# Designing an antibody Fv against an ACB domain-containing protein

The target is an ACB domain-containing protein.

Target sequence: MSNDFEAAAAEVKTFTKKPTDGELLELYGLYKQATSGENTSSQPWAVQMEARAKWDAWTANKGKSQDAAKAEYVALVNKLKPSYA

Starting Fv, with heavy (H:) and light (L:) chains each numbered sequentially: VH: EVQLQESGPSLVKPSQTLSLTCSVTGDSVKSDIWSWIRKFPGNKLEYMGYIDNNDKAGYHPSLKSRISITRDTSKNQHYLQLSSVTTEDTATYYCANDQKGYWGEGTLVTVSA VL: DIVLTQSPATLSVTPGDSVSLSCRASQSLSFFVHWYQQKSHESPRLLIKYLIIRESGIPSRFSGSGSGTDFTLSINSVETEDFGMYFCQQVLTDPFTFGGGTKLEIK

Predicted structure:
């Protein structure tokens, strides 16, 4: 799993087309859960727009183990490959 | 559990000021943004405006001359005042923190002579 | 104001069908889009925030996608409880305007 996860993270950086902002936000949330576990920081207020969205994307993965988040990250990268690799 | 409850009159005469109170439990009106949204007959939603954590309000341009949104952090309430109402202001009024998904039950306000 | 145009105005389907609801914005929104469901006599219910984040308790058959000015709410295998109104909201800049709605109804 960690080899697959690290390979998937590296592959995202090599995509020849940029994923949408929404797809990048979803990848971000899974990446943070996979590498840092559950979000324990305070939710930014809505006026801190991008920080709030990133916080919410990470926190949406609450309850997933780091290994489960790694597996889901890999799955999402594989789903995106046909469009962006 | 966060709960929001609107209170105020259900019938208002034209030219009067509509005043509504939102009482919040389970979260604090000191932080984030708190808003008023209304639903017209015909299922159209209008974002009327908000008040933020710094007491700054933002209003829909069509309402700017007659709307006021304020808060009282000691009572954990926020308020809507809409002056010079007409029958076109007849709607269900919701208080919300819509970006957290918190909505009151809504209160129908009818503007009628 | 940012104008959101939802289409179609009404979508008639049979339970089990998969559907896509369109929301088009008058300017680019990135991921600053929320989706709501509203059933008769109920308050709006937040389904999806920031384009792709499903709110807690929302079934996985609901998903959001899109980019730029074109956004979609997808419902895979519509269930009878899903019939009602659906609204998009932009949350990029105040006023945080709503679209005109799509009514999802049984065929």
């Amino acid at each position: 799993m960690s080899n697959d996860f690290e390979a998937a993270a590296a592959e995202v950086k090599t995509f020849t087309k940029k994923p949408t902002d929404g797809e990048l936000l979803e990848l971000y949330g899974l990446y943070k859960q996979a590498t840092s576990g559950e979000n324990t920081s305070s939710q930014p207020w809505a006026v801190q727009m991008e920080a709030r969205a990133k916080w919410d994307a990470w926190t949406a993965n609450k309850g997933k183990s780091q290994d489960a988040a790694k597996a889901e990250y890999v799955a999402l990268v594989n789903k995106l490959k046909p469009s962006y690799a | 559990e966060v709960q929001l409850q609107e209170s105020g009159p259900s019938l208002v005469k034209p030219s009067q000021t509509l005043s509504l109170t939102c009482s919040v439990t389970g979260d604090s009106v000191k932080s984030d943004i708190w808003s008023w949204i209304r639903k017209f007959p015909g299922n159209k939603l209008e974002y009327m405006g908000y008040i933020d954590n710094n007491d700054k309000a933002g209003y829909h341009p069509s309402l700017k001359s007659r709307i006021s949104i304020t808060r009282d952090t000691s009572k954990n309430q926020h308020y809507l005042q809409l002056s010079s109402v007409t029958t076109e202001d007849t709607a269900t009024y919701y208080c919300a923190n819509d970006q957290k998904g918190y909505w009151g039950e809504g209160t129908l306000v009818t503007v009628s002579a | 104001d940012i104008v959101l145009t939802q289409s179609p105005a009404t979508l008639s389907v049979t339970p089990g069908d998969s559907v896509s609801l369109s929301c088009r914005a008058s300017q680019s929104l990135s991921f600053f889009v929320h989706w709501y469901q509203q059933k008769s006599h109920e308050s709006p219910r937040l389904l999806i925030k920031y384009l792709i984040i499903r709110e807690s308790g929302i079934p996985s058959r609901f998903s959001g996608s899109g980019s730029g000015t074109d956004f979609t709410l997808s419902i895979n295998s519509v269930e009878t409880e899903d019939f009602g109104m659906y609204f998009c909201q932009q949350v990029l800049t105040d006023p945080f305007t709503f679209g005109g709605g799509t009514k999802l109804e049984i065929k």

Every structure and binding outcome here comes from prediction, and none has been measured.

## The target's loop and helical face

The first candidate makes two substitutions in the starting Fv, I to L at position H:33 and F to Y at position L:31. It is predicted to bind better. In CDR-H1, H:L33 keeps the isoleucine's contact with target A46 and also reaches V47. In CDR-L1, L:Y31 lies against target D21, L25 and A53, as the phenylalanine did. Wider hydrophobic coverage of the target loop may explain the gain, although neither substitution is tested alone. This candidate becomes the baseline.

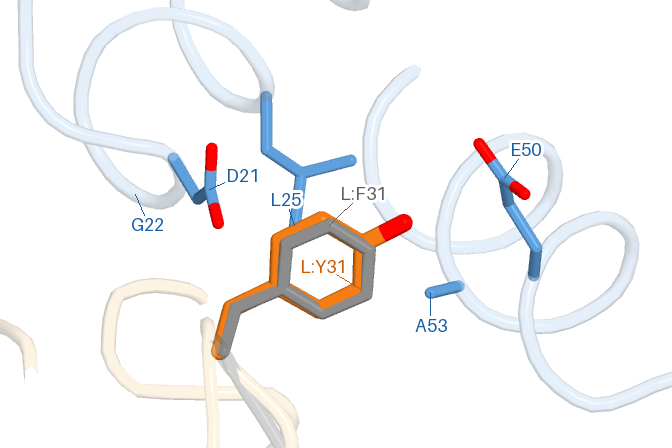
F to Y at position L:31, with the old side chain in gray, the new one in orange, and target D21, G22, L25, E50 and A53 in blue. Only one of the repeated predictions is pictured each time, with dashes for its possible hydrogen bonds; only those that persist from model to model count as bonds in the text.

Candidate 2 combines Q to K at position H:99, in CDR-H3, with L to K at position L:92, in CDR-L3. Computed binding goes down. H:Q99 grazes target A46 and R52, and the lysine only grazes Q43 and R52. L:92 stays in faint contact with target M49, while L:F32 picks up E50 and L:F96 picks up M49. Neither lysine finds an acidic partner, so the added charge may bring a cost with no return. The baseline stays.

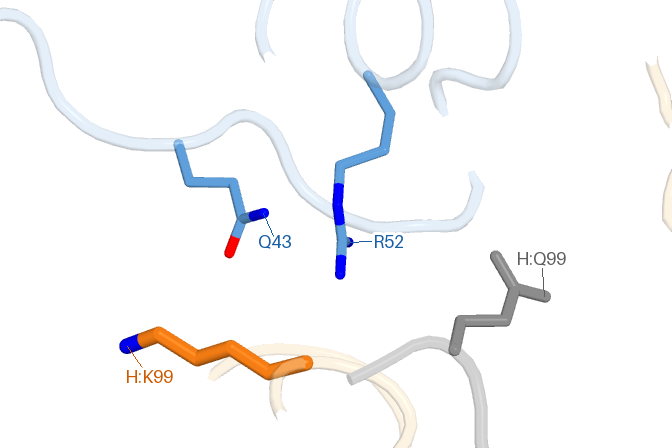
Q to K at position H:99 beside target Q43 and R52, with the old binder overlaid on the new pose.

Candidate 3 has I to L at position L:53, in CDR-L2, and V to M at position L:91, in CDR-L3. The pair is predicted to be deleterious. L:53 still rests on target D56 and A57, and L:91 still only brushes M49. However, L:Y50 loses target R52 and L:I52 loses L25. Even a conservative change of shape may shift how a loop sits against a helix. Neither substitution is kept.

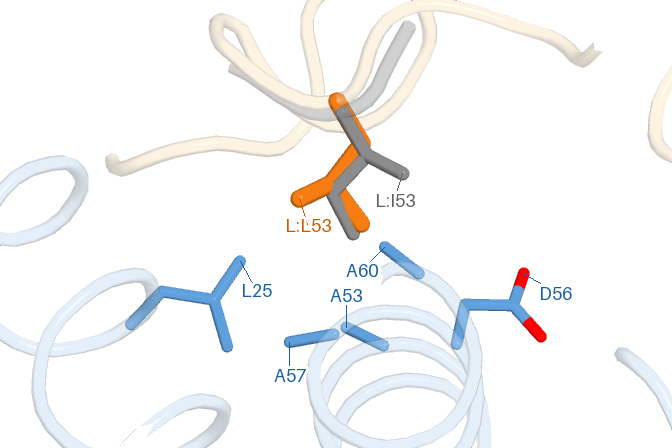
I to L at position L:53, with target L25, A53, D56, A57 and A60.

## Around target D21, W45 and R52

With N to D at position H:53 and S to L at position L:30, candidate 4 is expected to be a much weaker binder. H:N53, in CDR-H2, lies against target W45, whereas the aspartate hardly reaches it. L:S30, in CDR-L1, hydrogen-bonds to target D21, and leucine keeps the contact without the bond. A greasy side chain beside a carboxylate and a negative charge beside an aromatic ring are both plausible liabilities. The baseline is unchanged.

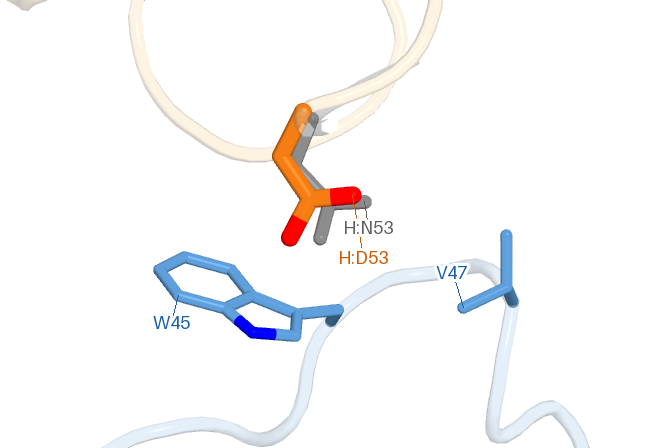
N to D at position H:53, with target W45 and V47.

In candidate 5, D to N at position H:32 accompanies Q to K at position H:99. This combination is predicted to be damaging. H:D32 forms a salt bridge with target R52 and a hydrogen bond to the backbone of A46. The neutral asparagine makes neither and just skims W45. H:K99 now meets A46 and bonds to R52 through its own backbone, but H:L33 loses A46. These new contacts apparently do not repay the loss of the charge pair, and the candidate is dropped.

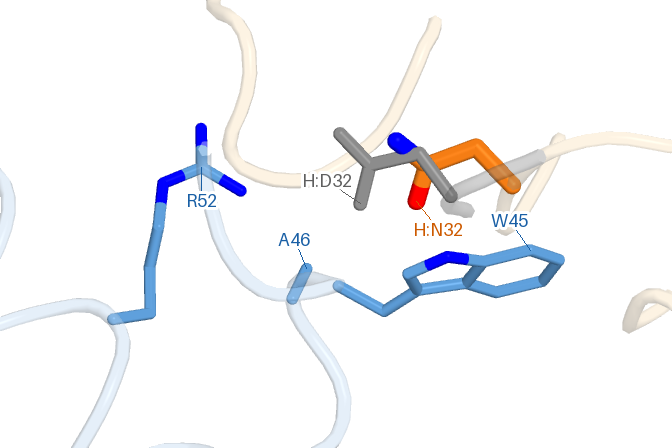
D to N at position H:32, with target W45, A46 and R52.

Candidate 6 pairs Q to K at position H:99 with S to L at position L:30. Computed binding falls sharply. The lysine makes firmer contact with target A46 than the glutamine does, but L:L30 again lacks the hydrogen bond to D21. The leucine shared with candidate 4 is the natural suspect. The baseline holds.

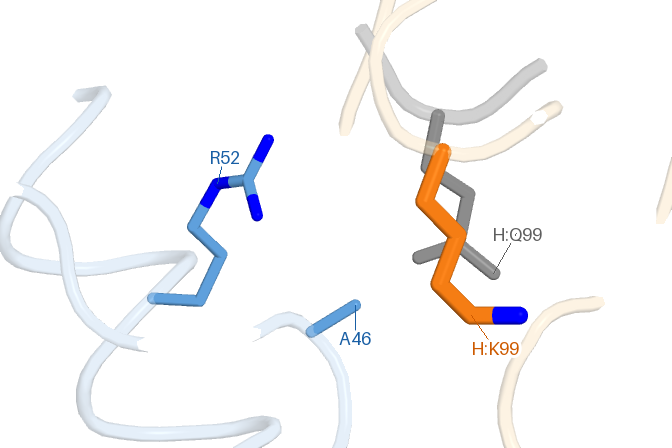
Q to K at position H:99, with target A46 and R52.

Candidate 7 introduces S to K at position H:31 along with S to L at position L:30. It is predicted to bind far worse. Serine and lysine at H:31 both sit against target W45, so the evident change is once more the missing bond to D21. Leucine at L:30 has now accompanied a large predicted loss with three different partners, which strongly suggests that it suits this acidic site poorly. Both serines stay.

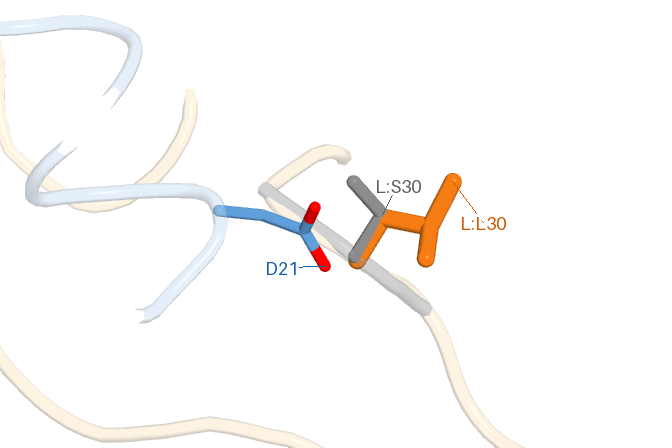
S to L at position L:30, next to target D21.

Three substitutions make up candidate 8: F to N at position L:32, L to T at position L:51 and I to L at position L:53. Together they are predicted to be very damaging. L:32 largely withdraws from target M49, and L:51 gives up its faint touch on G22. L:53 keeps D56 and A57. As in candidate 3, L:Y50 loses R52 and L:I52 loses L25, though here L:Y50 gains L25. The recurrence suggests that leucine at L:53 unsettles CDR-L2. None of the three is adopted.

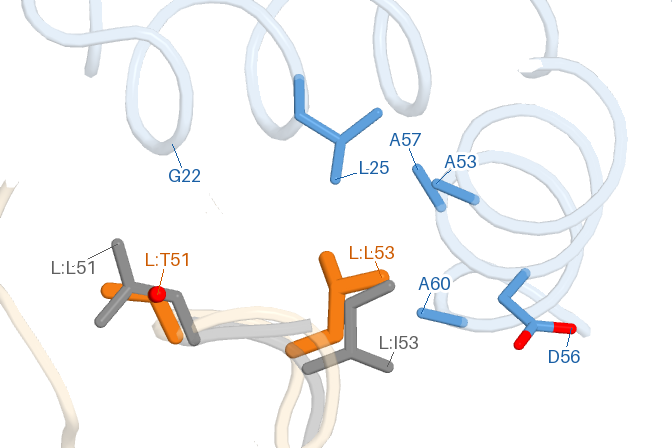
I to L at position L:53 and L to T at position L:51, with target G22, L25, A53, D56, A57 and A60.

Candidate 9 carries D to N at position H:32, D to L at position H:52 and L to F at position L:92. A much weaker binder is expected. H:52 goes from brushing target V47 to leaning on W45, which H:S31 loses, while L:92 remains marginal at M49. Elsewhere H:Y50 gains V47, L:F32 gains E50, and the H:Q99 backbone bonds to R52. But H:N32 again forfeits the salt bridge to R52 and the bond to A46. Added packing seems a poor exchange for those polar links, and the baseline remains.

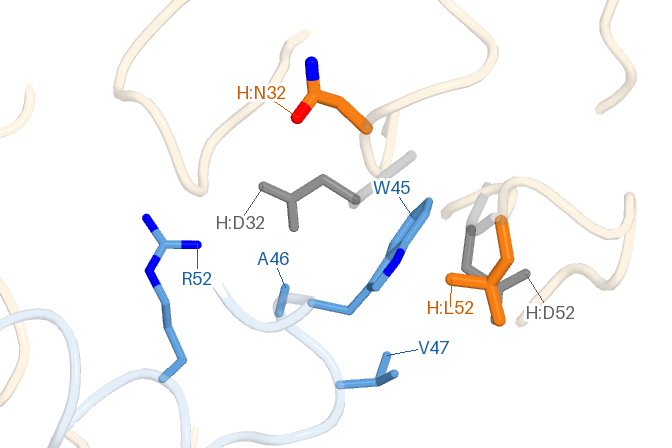
D to N at position H:32 and D to L at position H:52, with target W45, A46, V47 and R52.

Candidate 10 tries S to H at position L:30 and L to Y at position L:51. It is predicted to bind worse. Histidine preserves the hydrogen bond to target D21, and L:Y51 bonds to T20 and settles against G22, which the leucine only grazes. L:Y31 also gains G22, while L:Y50 trades R52 for L25 and a bond to D56. Across the interface, however, H:D32 loses its bond to A46 and H:L33 loses V47. The larger light-chain residues may tilt the heavy chain away from the target loop. They are not retained.

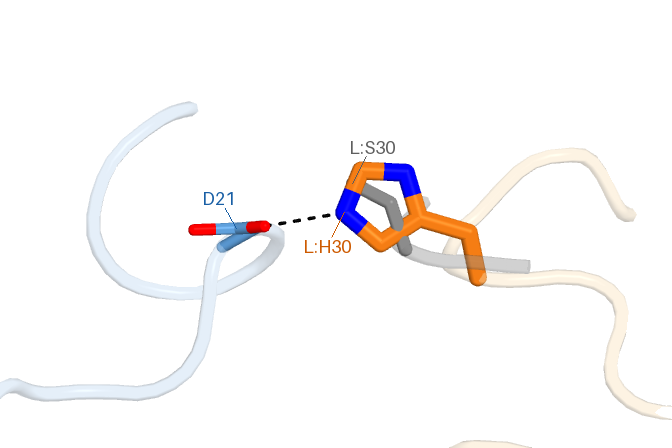
S to H at position L:30, next to target D21.

## CDR-H3, CDR-H1 and the target loop

Candidate 11 brings together Q to K at position H:99, F to G at position L:32 and F to Y at position L:96. Computed binding goes up. In place of the glutamine's faint contacts, H:K99 lies against target W45 and uses its backbone to bond to Q43 and R52. L:G32 gives up most of the contact with M49, and L:Y96 comes just within reach of V47.

The heavy chain's grip reorganizes. H:S31 loses W45 and H:D32 loses both A46 and R52, but H:D98 now touches A46 and bonds to its backbone, and H:Y50 gains V47. Removing the ring at L:32 may make room for this arrangement. The same lysine appears in three earlier candidates with lower predicted binding, so any benefit from it seems to depend on its surroundings. All three substitutions enter the new baseline.

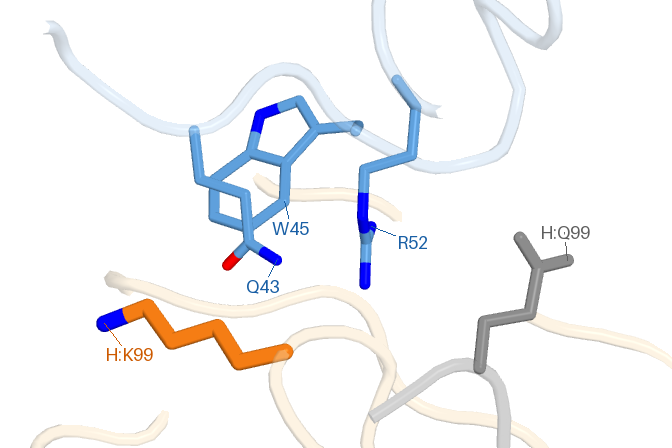
Q to K at position H:99 with target Q43, W45 and R52, the old binder being overlaid on the new pose.

Candidate 12 applies S to K at position H:31 and D to N at position H:32. The pair is predicted to be strongly deleterious. Both positions only skim target W45, before and after, so their direct contacts do not explain the drop. H:K99 gains contact with Q43, but H:D98 loses its bond to the A46 backbone. H:D32 may matter for local charge or loop shape even without a salt bridge to the target. The baseline stays.

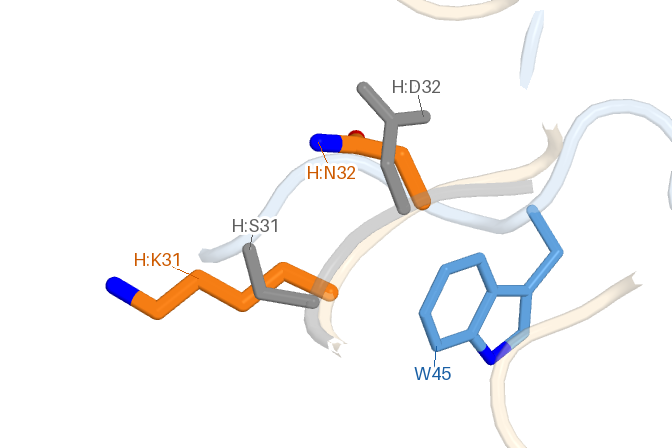
S to K at position H:31 and D to N at position H:32, with target W45.

## CDR-L2 and the helix bearing L25 and E26

Candidate 13 has I to Y at position L:52 and D to L at position L:94. These substitutions are predicted to be advantageous. L:I52 touches target G22, L25 and E26. The tyrosine lets go of G22, keeps L25 and E26, and adds a hydrogen bond to the E26 backbone. H:D98 also gains contact with W45. L:94 has no lasting target contact in either form, which makes the tyrosine the likelier contributor, although removing a charge could act indirectly. This candidate becomes the baseline.

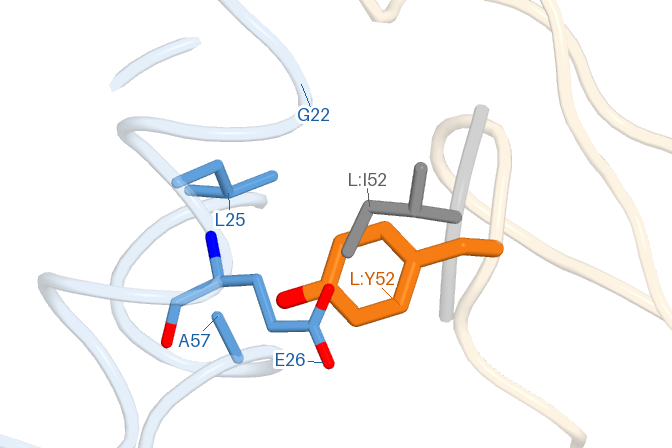
I to Y at position L:52, with target G22, L25, E26 and A57.

In candidate 14, N to D at position H:53 joins Y to Q at position L:52. Computed binding drops steeply. H:53 keeps both its contact and its hydrogen bond with target W45. L:Q52 leaves L25 and E26 for G22, bonding to that residue's backbone. H:L33 moves from W45 to A46, L:Y31 gains E50, and H:D98 loses W45 and its bond to A46. Uncovering the hydrophobic L25 is a plausible cost, but aspartate at H:53 also features in candidate 4 and may share the blame. Neither substitution is kept.

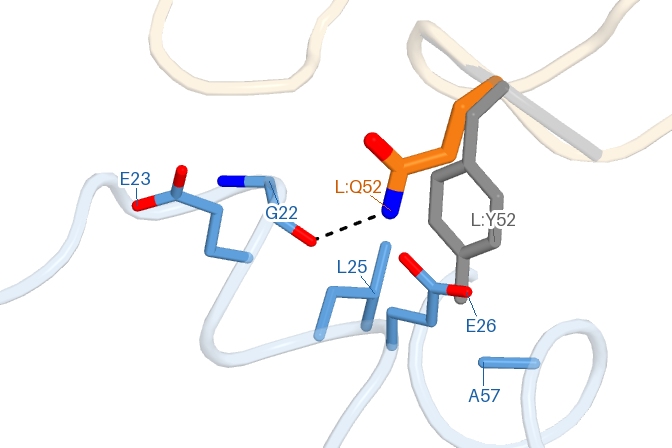
Y to Q at position L:52, with target G22, E23, L25, E26 and A57.

Candidate 15 makes the substitutions L to M at position H:33 and Y to F at position L:52. They are predicted to be tolerated, leaving binding about the same. Methionine covers target W45 and V47 just as leucine does. Phenylalanine covers G22, L25 and E26 without the tyrosine's hydrogen bond. Unless the two changes offset each other, the ring appears to matter more than its hydroxyl. With no clear gain, the baseline stands.

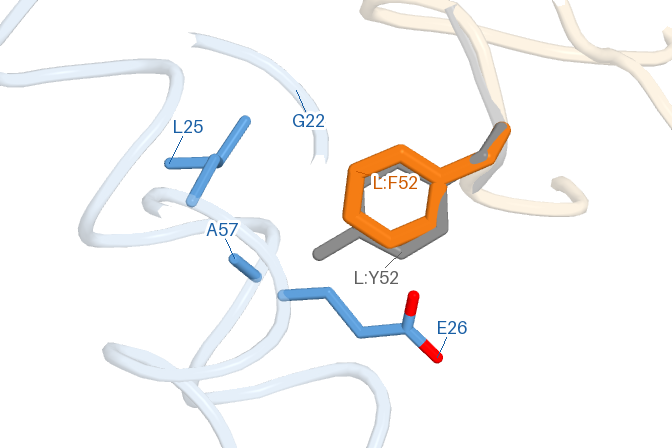
Y to F at position L:52, with target G22, L25, E26 and A57.

Candidate 16 combines N to R at position H:53, D to E at position H:98 and Y to N at position L:52. It is expected to be a far weaker binder. Its placement on the target is too uncertain to assign new contacts. In the baseline, H:N53 bonds to target W45 and L:Y52 covers L25 and E26. H:D98 touches W45 and A46, bonds to the A46 backbone, and holds R52 through both a salt bridge and its own backbone. The substitutions disturb all three sites at once, so the loss cannot be traced to one. The baseline is retained.

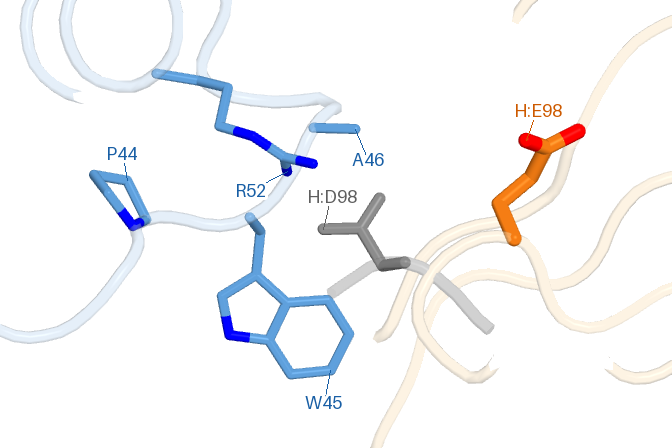
D to E at position H:98, with target P44, W45, A46 and R52.

## The whole interface

The best design is candidate 13, which accumulates the substitutions of candidates 1, 11 and 13. It is predicted to bind far better than the starting Fv, and its interface is modelled with confidence.

Sequence of the best design: VH: EVQLQESGPSLVKPSQTLSLTCSVTGDSVKSDLWSWIRKFPGNKLEYMGYIDNNDKAGYHPSLKSRISITRDTSKNQHYLQLSSVTTEDTATYYCANDKKGYWGEGTLVTVSA VL: DIVLTQSPATLSVTPGDSVSLSCRASQSLSYGVHWYQQKSHESPRLLIKYLYIRESGIPSRFSGSGSGTDFTLSINSVETEDFGMYFCQQVLTLPYTFGGGTKLEIK

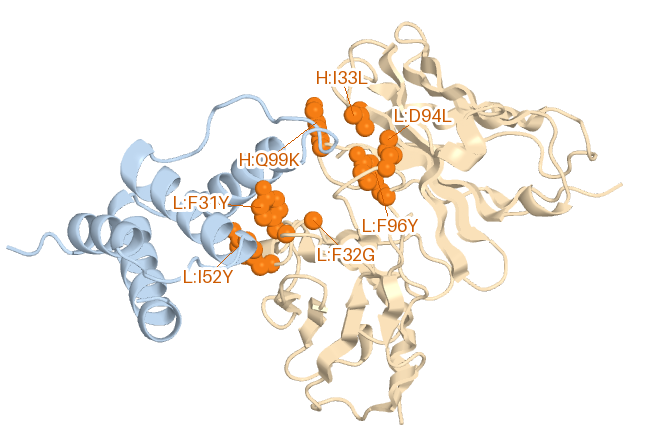
The whole final complex, with the target in pale blue, the binder in pale orange, and side chains that differ from the start as orange spheres.

## What this target wants from a binder

At the target loop from Q43 to V47 and the nearby R52, the predictions favor hydrophobic cover combined with well-placed polar groups. Leucine or methionine at H:33 covers W45 and V47, helped at V47 by H:Y50, and the neutral H:N53 bonds to W45. An aspartate pairs with R52 and the A46 backbone, from H:32 at the start and from H:98 in the best design. H:K99 adds backbone bonds and contact with W45, but it is favored only in the company of L:G32 and L:Y96.

On the target's helices, the predictions favor a small hydrogen-bond donor at L:30 for D21, and aromatic rings at L:31 and L:52 around L25. L:Y50 spans M49, R52, A53 and D56, L:K49 pairs with D56, and L:I53 rests on D56 and A57. L:S67 at T20 and L:L92 at M49 complete the contact surface.

The predictions argue against leucine at L:30 or L:53, asparagine at H:32, a charge at H:53 and a polar amide at L:52, although each is seen only alongside other substitutions. They also suggest that new contacts in one place are seldom worthwhile if they loosen the hold on A46 and R52.